# Refining a minibinder against a ribbon-helix-helix protein

The target is a ribbon-helix-helix domain-containing protein from Alphaproteobacteria.

Target sequence: MTYLHTSTLAPDHLHGGSPRPNPASTGRRLKRNVCVGNRRTTIVLEAYVWDCIDSMLSRENVTLDAFCNMVETARRHSSMASSARLVVLAYFRLL

Starting binder: QSKYVFLIVENYDKDGNLINRALRFFDPEKKKSLESFAPKDFDIEKLLEAAERALEEGRPVEIEVRKGDTYSIVRILTVEQMLELGEQ

Predicted structure:
Amino acid sequence: MTYLHTSTLAPDHLHGGSPRPNPASTGRRLKRNVCVGNRRTTIVLEAYVWDCIDSMLSRENVTLDAFCNMVETARRHSSMASSARLVVLAYFRLL
Amino acid sequence: QSKYVFLIVENYDKDGNLINRALRFFDPEKKKSLESFAPKDFDIEKLLEAAERALEEGRPVEIEVRKGDTYSIVRILTVEQMLELGEQ
Repeated sequence: MTYLHTSTLAPDHLHGGSPRPNPASTGRRLKRNVCVGNRRTTIVLEAYVWDCIDSMLSRENVTLDAFCNMVETARRHSSMASSARLVVLAYFRLL
Repeated sequence: QSKYVFLIVENYDKDGNLINRALRFFDPEKKKSLESFAPKDFDIEKLLEAAERALEEGRPVEIEVRKGDTYSIVRILTVEQMLELGEQ
């Protein structure tokens, strides 16, 4: 699918010699509290990533806590947010 | 603690054409939830054994379940493999 060469659509994010973009300005970050095992933790992700996660959870009829527990069992040194992002990405790529 | 896997269920007609495809979250310790996803003649014991193998060996497992004139291919992926796919 040749139209999906979209990596060139973001040349504005890397400005040599100009003020560096704040990482938060490339996407609003939202936090959610989840229960993983017997503890509560906070996950911070971009709003569009939460939209993808919510869509996946709705399709599968799975709670956010259950999803996060699944990610926790598999992550190594990566954060919960980073790992959750990768799993939801893989999910929609496999659909 | 419970470990989940991903089930990719692909249903094929008698001619080998893909009818539909679903990705399901699956916890092998919660057998009750399978009744909402699997047909009545689905070999649940084969699925549970495959899921346990995938988790123990850390690698994907594939099984085939036949249903009259149609069949299903069920691929079981670990969350680690999903993470790896997301990095690509």

All structures and binding effects described here were computed rather than measured.

## Round 1: Arg21→Phe

Arg21, on the binder's second strand, formed a hydrogen bond with the backbone of target Leu94. Once Arg21→Phe was introduced, the binder was predicted to hold the target more loosely.

The ring rested against target Leu95 but could not supply the hydrogen bond, and the nonpolar contact was probably a poor substitute. Arginine stayed.

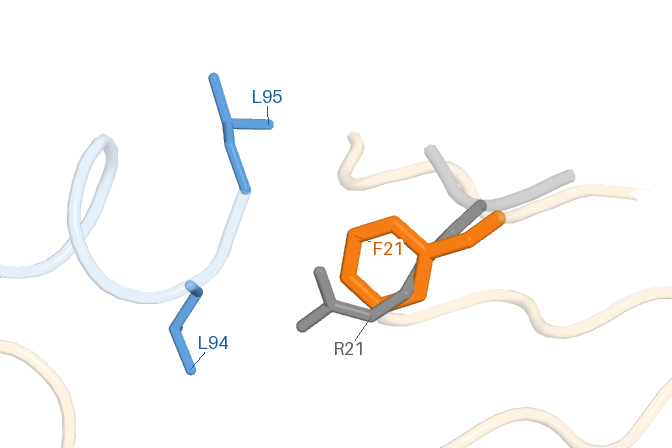
Arg21→Phe near target Leu94 and Leu95, with the old side chain in gray, the new one in orange and target residues in blue. The close-ups each come from a single predicted structure, whose polar contacts are dashed; the text counts only contacts that most of the models share.

## Round 2: Arg24→Tyr

On the same strand, binder Arg24 made a salt bridge with target Glu60. With Arg24→Tyr, predicted binding deteriorated relative to the best design so far, still the starting binder.

Tyrosine only grazed Glu60. Being neutral, it could not pair with the acid's negative charge, which likely explained the decline. The change was dropped.

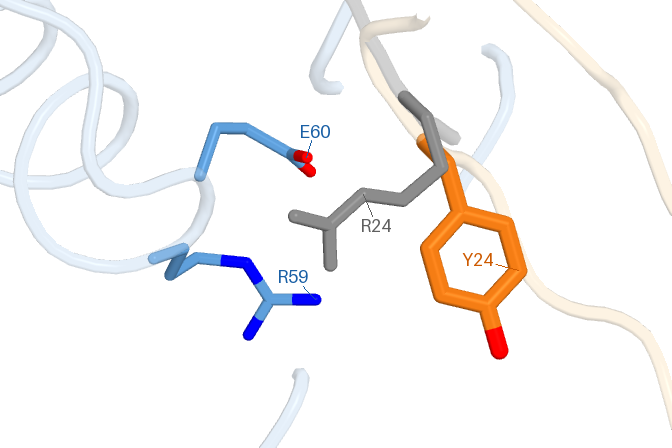
Arg24→Tyr beside target Arg59 and Glu60.

## Round 3: Phe25→Leu

Binder Phe25, also on the second strand, lay against target Met56, Glu60, Val62, Phe67, Met70 and Tyr91. Phe25→Leu was expected to leave the binder gripping the target more tightly.

Leucine touched a smaller patch, Glu60 and Val62, while its backbone gained a hydrogen bond to Glu60. A less bulky hydrophobic side chain may have let the strand settle close enough to form that bond, a reminder that touching more residues need not mean fitting better. Leu25 was carried forward.

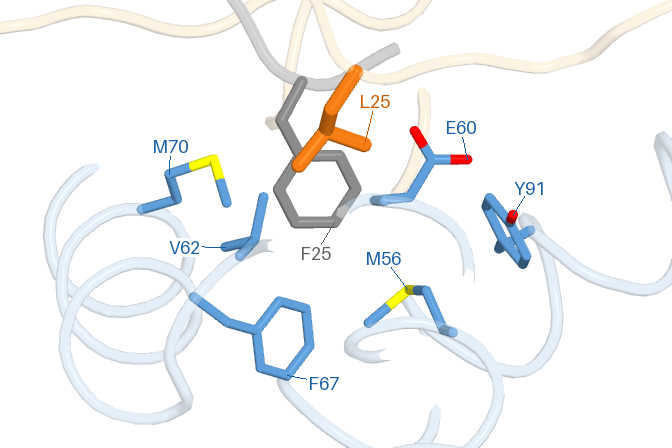
Phe25→Leu among target Met56, Glu60, Val62, Phe67, Met70 and Tyr91.

## Round 4: Val79→Ala

Val79, in the binder's third helix, sat against target Met70 and Ala74. The predicted effect of Val79→Ala on affinity was detrimental.

Alanine kept Met70 but lost Ala74, and a new contact between binder Tyr4 and target Ala66 did not compensate. A lone methyl group was probably too small to fill the space against the target helix. Valine was retained.

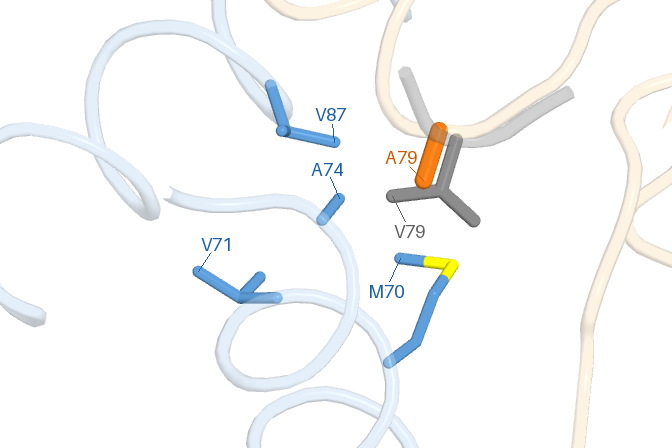
Val79→Ala facing target Met70, Val71, Ala74 and Val87.

## Round 5: Tyr4→Glu, Leu23→Ile and Leu25→Lys

Binder Tyr4, in a loop, touched target Val62 and Met70. On the second strand, Leu23 met target Tyr91, Leu94 and Leu95, while Leu25 met Glu60 and Val62. Compared with the best design so far, the three changes produced far looser predicted binding.

The binder could not be placed reliably, so its new contacts were unknown. Putting charges beside greasy Val62 and Met70 was a plausible cause, because burying a charge strips away its favorable contact with water, but no single change could be blamed. All were discarded.

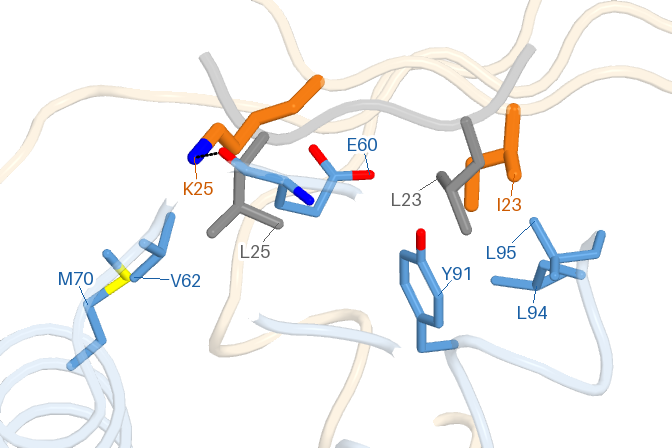
Leu23→Ile and Leu25→Lys with target Glu60, Val62, Met70, Tyr91, Leu94 and Leu95.

## Round 6: Glu62→Ser, Lys67→His and Gly86→Ala

Binder Glu62 and Lys67, on the third strand, had no lasting contact with the target. Gly86, in the third helix, brushed target Leu86, Leu89, Ala90 and Arg93. Together, the changes were predicted to hurt binding severely.

No dependable arrangement of the complex emerged. Glycine allows a very close approach, so even alanine's methyl group may have crowded the target, although the strand changes could also have disturbed the binder's fold. None was kept.

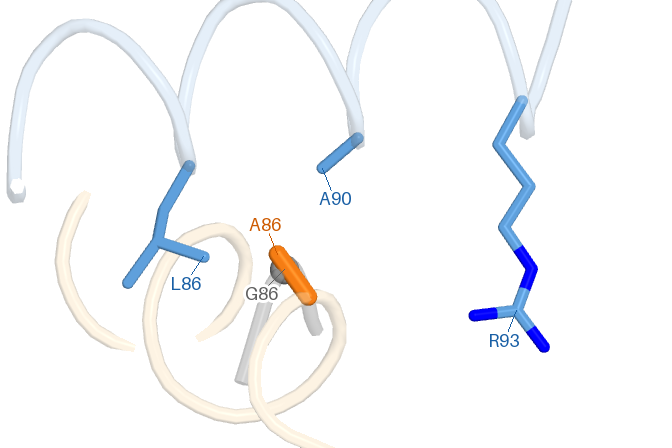
Gly86→Ala opposite target Leu86, Ala90 and Arg93.

## Round 7: Glu87→Trp

Binder Glu87, at the end of the third helix, leaned on target Leu86. With Glu87→Trp in place, the modelled binder held the target much more loosely.

Tryptophan still touched that leucine, but binder Leu83 no longer did. The large ring may have displaced its neighbor, though this small shift hardly accounted for so large a decline. Glutamate remained.

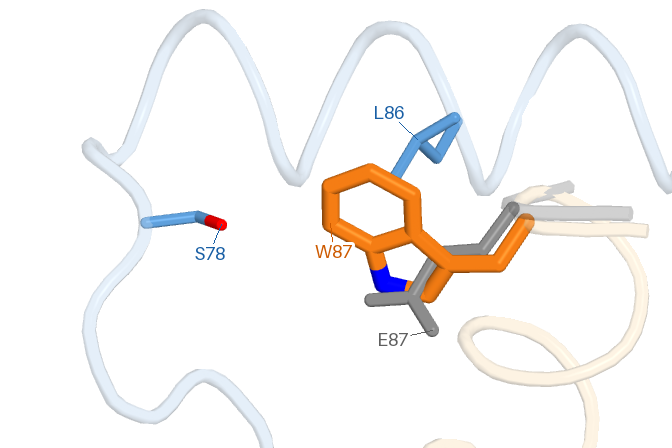
Glu87→Trp near target Ser78 and Leu86.

## Round 8: Tyr4→Met, Phe6→Trp and Leu25→Gln

Binder Tyr4 contacted target Val62 and Met70, Phe6 on the first strand contacted Tyr91, and Leu25 contacted Glu60 and Val62. Relative to the best design so far, predicted binding deteriorated sharply with these changes.

The binder's position was too uncertain to assign contacts. A larger ring at position 6, a polar amide at 25 or the loss of the ring at 4 could each have spoiled the hydrophobic fit. The set was rejected.

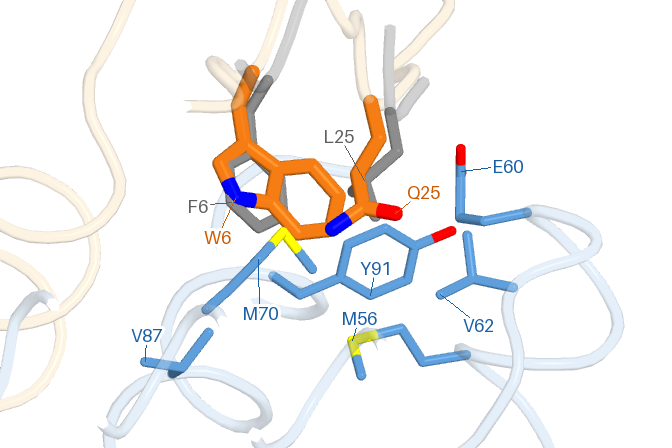
Leu25→Gln and Phe6→Trp with target Met56, Glu60, Val62, Met70, Val87 and Tyr91.

## Round 9: Tyr4→His, Phe6→Glu and Val79→Ile

Binder Tyr4 again started against target Val62 and Met70, Phe6 against Tyr91, and Val79 against Met70 and Ala74. The combination was expected to leave the binder attached less tightly.

His4 kept only Met70, and Ile79 only Ala74. Glu6 still touched Tyr91 but brought a negative charge near target Glu60, and binder Arg24 lost its salt bridge. Repulsion and poorer packing probably outweighed new contacts from binder Arg21 to target Leu95 and from binder Leu85 to target Ala90 and Arg93. The changes were not adopted.

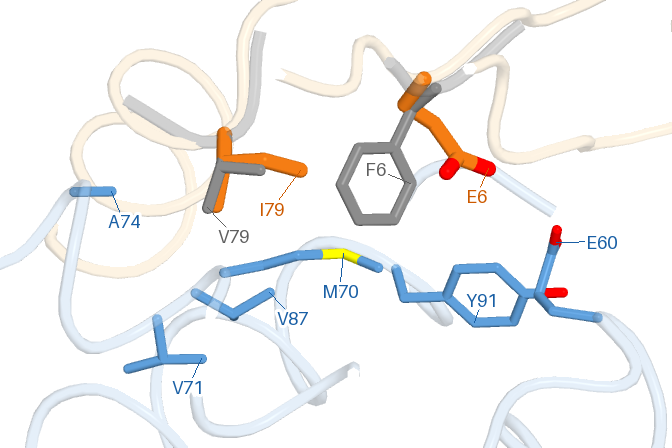
Val79→Ile and Phe6→Glu with target Glu60, Met70, Val71, Ala74, Val87 and Tyr91.

## Round 10: Ala38→Phe

Ala38 lay in a binder loop without persistent target contact. The computed effect of Ala38→Phe on affinity was beneficial.

Phenylalanine made no persistent contact either, so the interface did not explain the gain. The ring might have steadied the binder's own structure. Phe38 joined Leu25 in the best design so far.

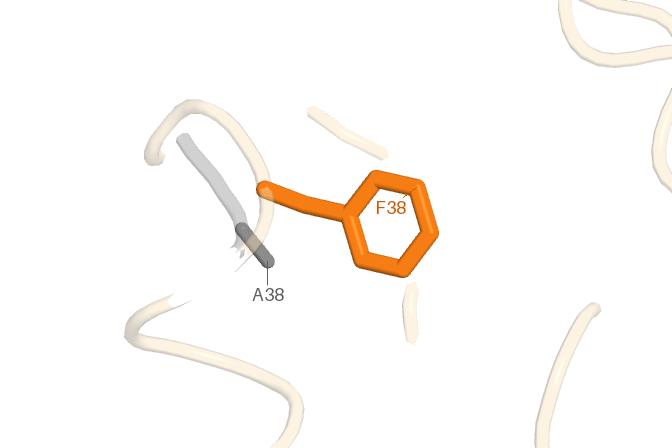
Ala38→Phe, with no target residue near enough to be shown.

## Round 11: Leu23→Ile

Binder Leu23 nestled against target Tyr91, Leu94 and Leu95. Leu23→Ile, compared with the best design so far, produced roughly equivalent predicted binding.

Isoleucine kept the same partners, suggesting that this patch accepted either of these similarly sized hydrophobic side chains. Binder Arg21 lost a hydrogen bond it had been making to the backbone of target Leu95, at little apparent cost. Leucine stayed.

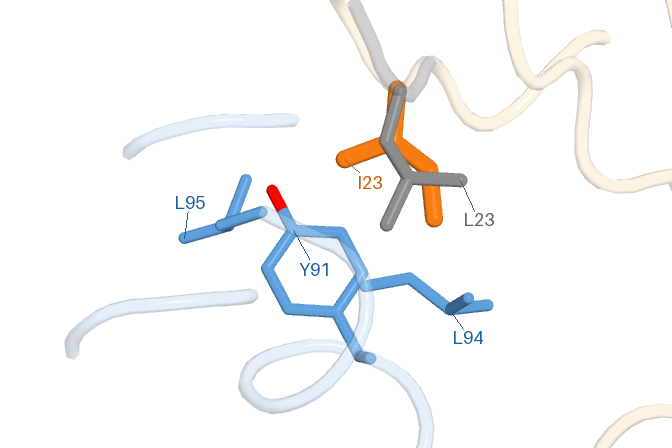
Leu23→Ile against target Tyr91, Leu94 and Leu95.

## Round 12: Gln1→Met, Leu23→Ile and Val79→Ala

Gln1, at the binder's tip, had no regular target partner. Leu23 touched target Tyr91, Leu94 and Leu95, and Val79 touched Met70 and Ala74. These changes were predicted to hurt binding.

Met1 reached target Thr73, binder Phe6 gained target Val87, and binder Glu80 formed a salt bridge with target Arg76. Ile23 kept its partners, but Ala79 lost Ala74 and the bond from Arg21 to target Leu95 disappeared. Given rounds 4 and 11, Val79→Ala was the likeliest cause. The set was dropped.

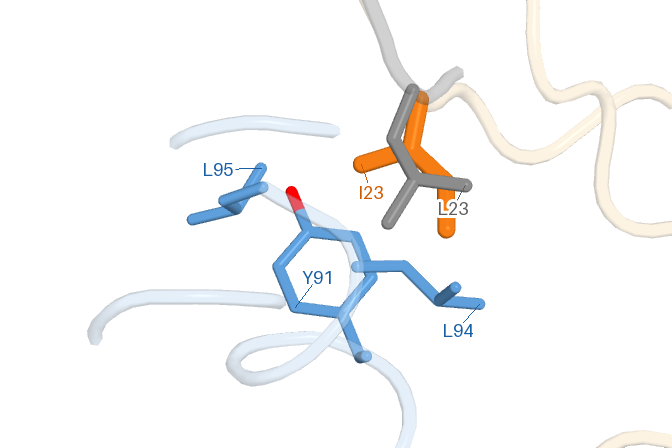
Leu23→Ile shown with target Tyr91, Leu94 and Leu95.

## Round 13: Glu64→Ile

Binder Glu64, on the third strand, did not consistently touch the target. Once Glu64→Ile was made, the binder was predicted to bind about as before.

Isoleucine also stayed clear of the target, which probably explained why removing a charge mattered so little. The change was not retained.

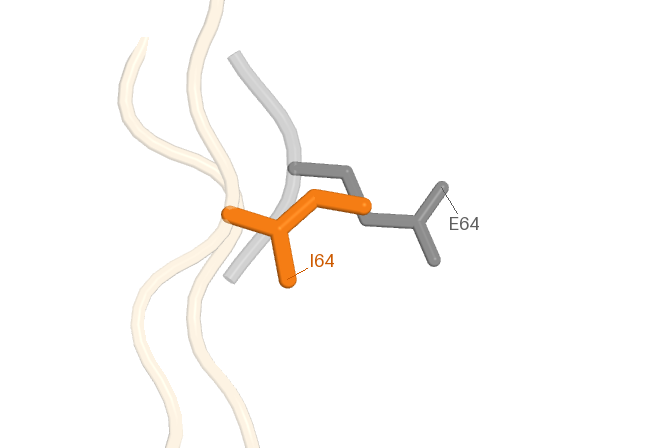
Glu64→Ile, with no target residue close enough to appear.

## Round 14: Phe6→Trp, Leu77→Lys and Gln88→His

Binder Phe6 rested on target Tyr91. Leu77, on the fourth strand, skimmed target Leu94, and the terminal Gln88 skimmed Arg93. With these changes, predicted binding deteriorated greatly.

Trp6 added target Met70, Lys77 pressed against Leu94, and His88 remained marginal, while the bond from Arg21 to target Leu95 was lost. A charged side chain beside Leu94 or an oversized ring may have been costly. Trp6 had also featured in round 8, but was never tested alone. None of the changes survived.

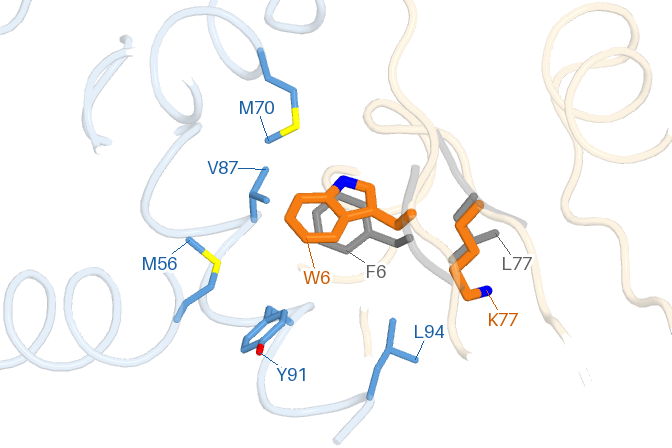
Phe6→Trp and Leu77→Lys with target Met56, Met70, Val87, Tyr91 and Leu94.

## Round 15: Glu80→Met

Glu80, in the binder's third helix, touched target Ala74. Glu80→Met was expected to leave the binder holding the target about as tightly.

Methionine preserved that contact, so the side chain's carbon stem probably mattered more than its charge. The bond from Arg21 to target Leu95 again vanished without an evident penalty. Glutamate was kept.

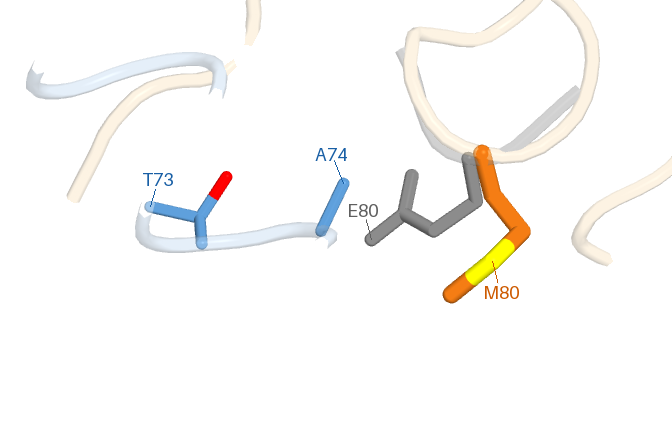
Glu80→Met next to target Thr73 and Ala74.

## Round 16: Asn20→Ser, Arg59→Lys and Leu83→Ile

Binder Asn20, on the second strand, and Arg59, in a loop, lacked stable target contacts. Leu83, in the third helix, met target Ala74, Ser83, Leu86 and Val87. The predicted effect on affinity was beneficial.

Ser20 and Lys59 remained out of contact. Ile83 gave up target Ser83 but kept its hydrophobic partners, binder Met82 gained target Val87, and the bond from Arg21 to target Leu95 was lost. Isoleucine's different branching may have seated the helix better, but its contribution was not isolated. All three changes were carried forward.

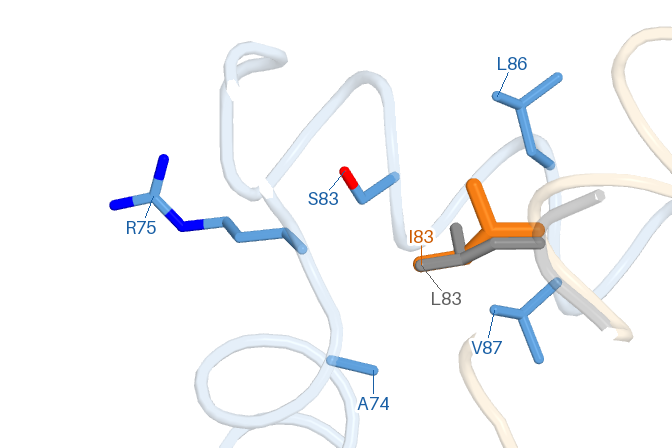
Leu83→Ile among target Ala74, Arg75, Ser83, Leu86 and Val87.

## The resulting design

The best design overall combined Asn20→Ser, Phe25→Leu, Ala38→Phe, Arg59→Lys and Leu83→Ile. It was predicted to bind far better than the starting binder, with a confidently modelled interface.

Final binder: QSKYVFLIVENYDKDGNLISRALRLFDPEKKKSLESFFPKDFDIEKLLEAAERALEEGKPVEIEVRKGDTYSIVRILTVEQMIELGEQ

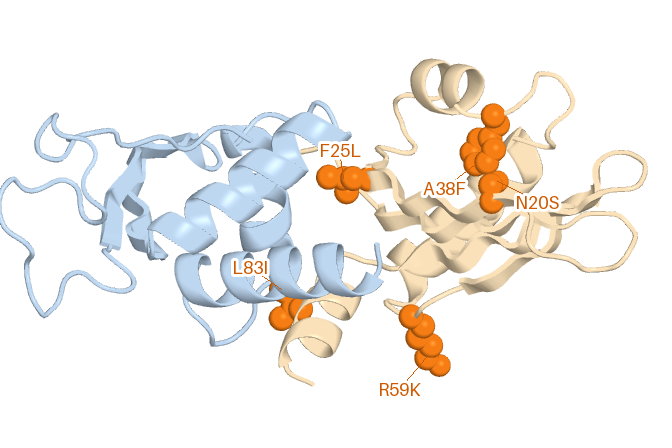
The final complex, with the target in pale blue, the binder in pale orange and the side chains that differ from the start as orange spheres.

## What this target wants

The predictions favored hydrophobic side chains of well-matched size over a mostly nonpolar surface. From the binder's third helix, Val79 covered target Met70 and Ala74, Met82 covered Val87, Ala90, Tyr91 and Leu94, and Ile83 covered Ala74, Leu86 and Val87. Binder Tyr4, Phe6 and Ile8 added contacts with target Met70, Tyr91 and Leu94, respectively. Position 23 accepted leucine or isoleucine, and position 25 favored leucine over phenylalanine.

The favored polar contacts were binder Arg24's salt bridge with target Glu60, Arg21's hydrogen bond to the backbone of target Leu94, and backbone hydrogen bonds from binder Leu25 to target Glu60 and from binder Leu85 to target Arg93.

The predictions argued against aromatic replacements for those arginines, alanine at 79 and tryptophan at 87. Less firmly, because the changes came in groups, they disfavored an acid near target Glu60, charged or polar replacements at binder positions 4, 25 and 77, and added bulk at 6 or 86.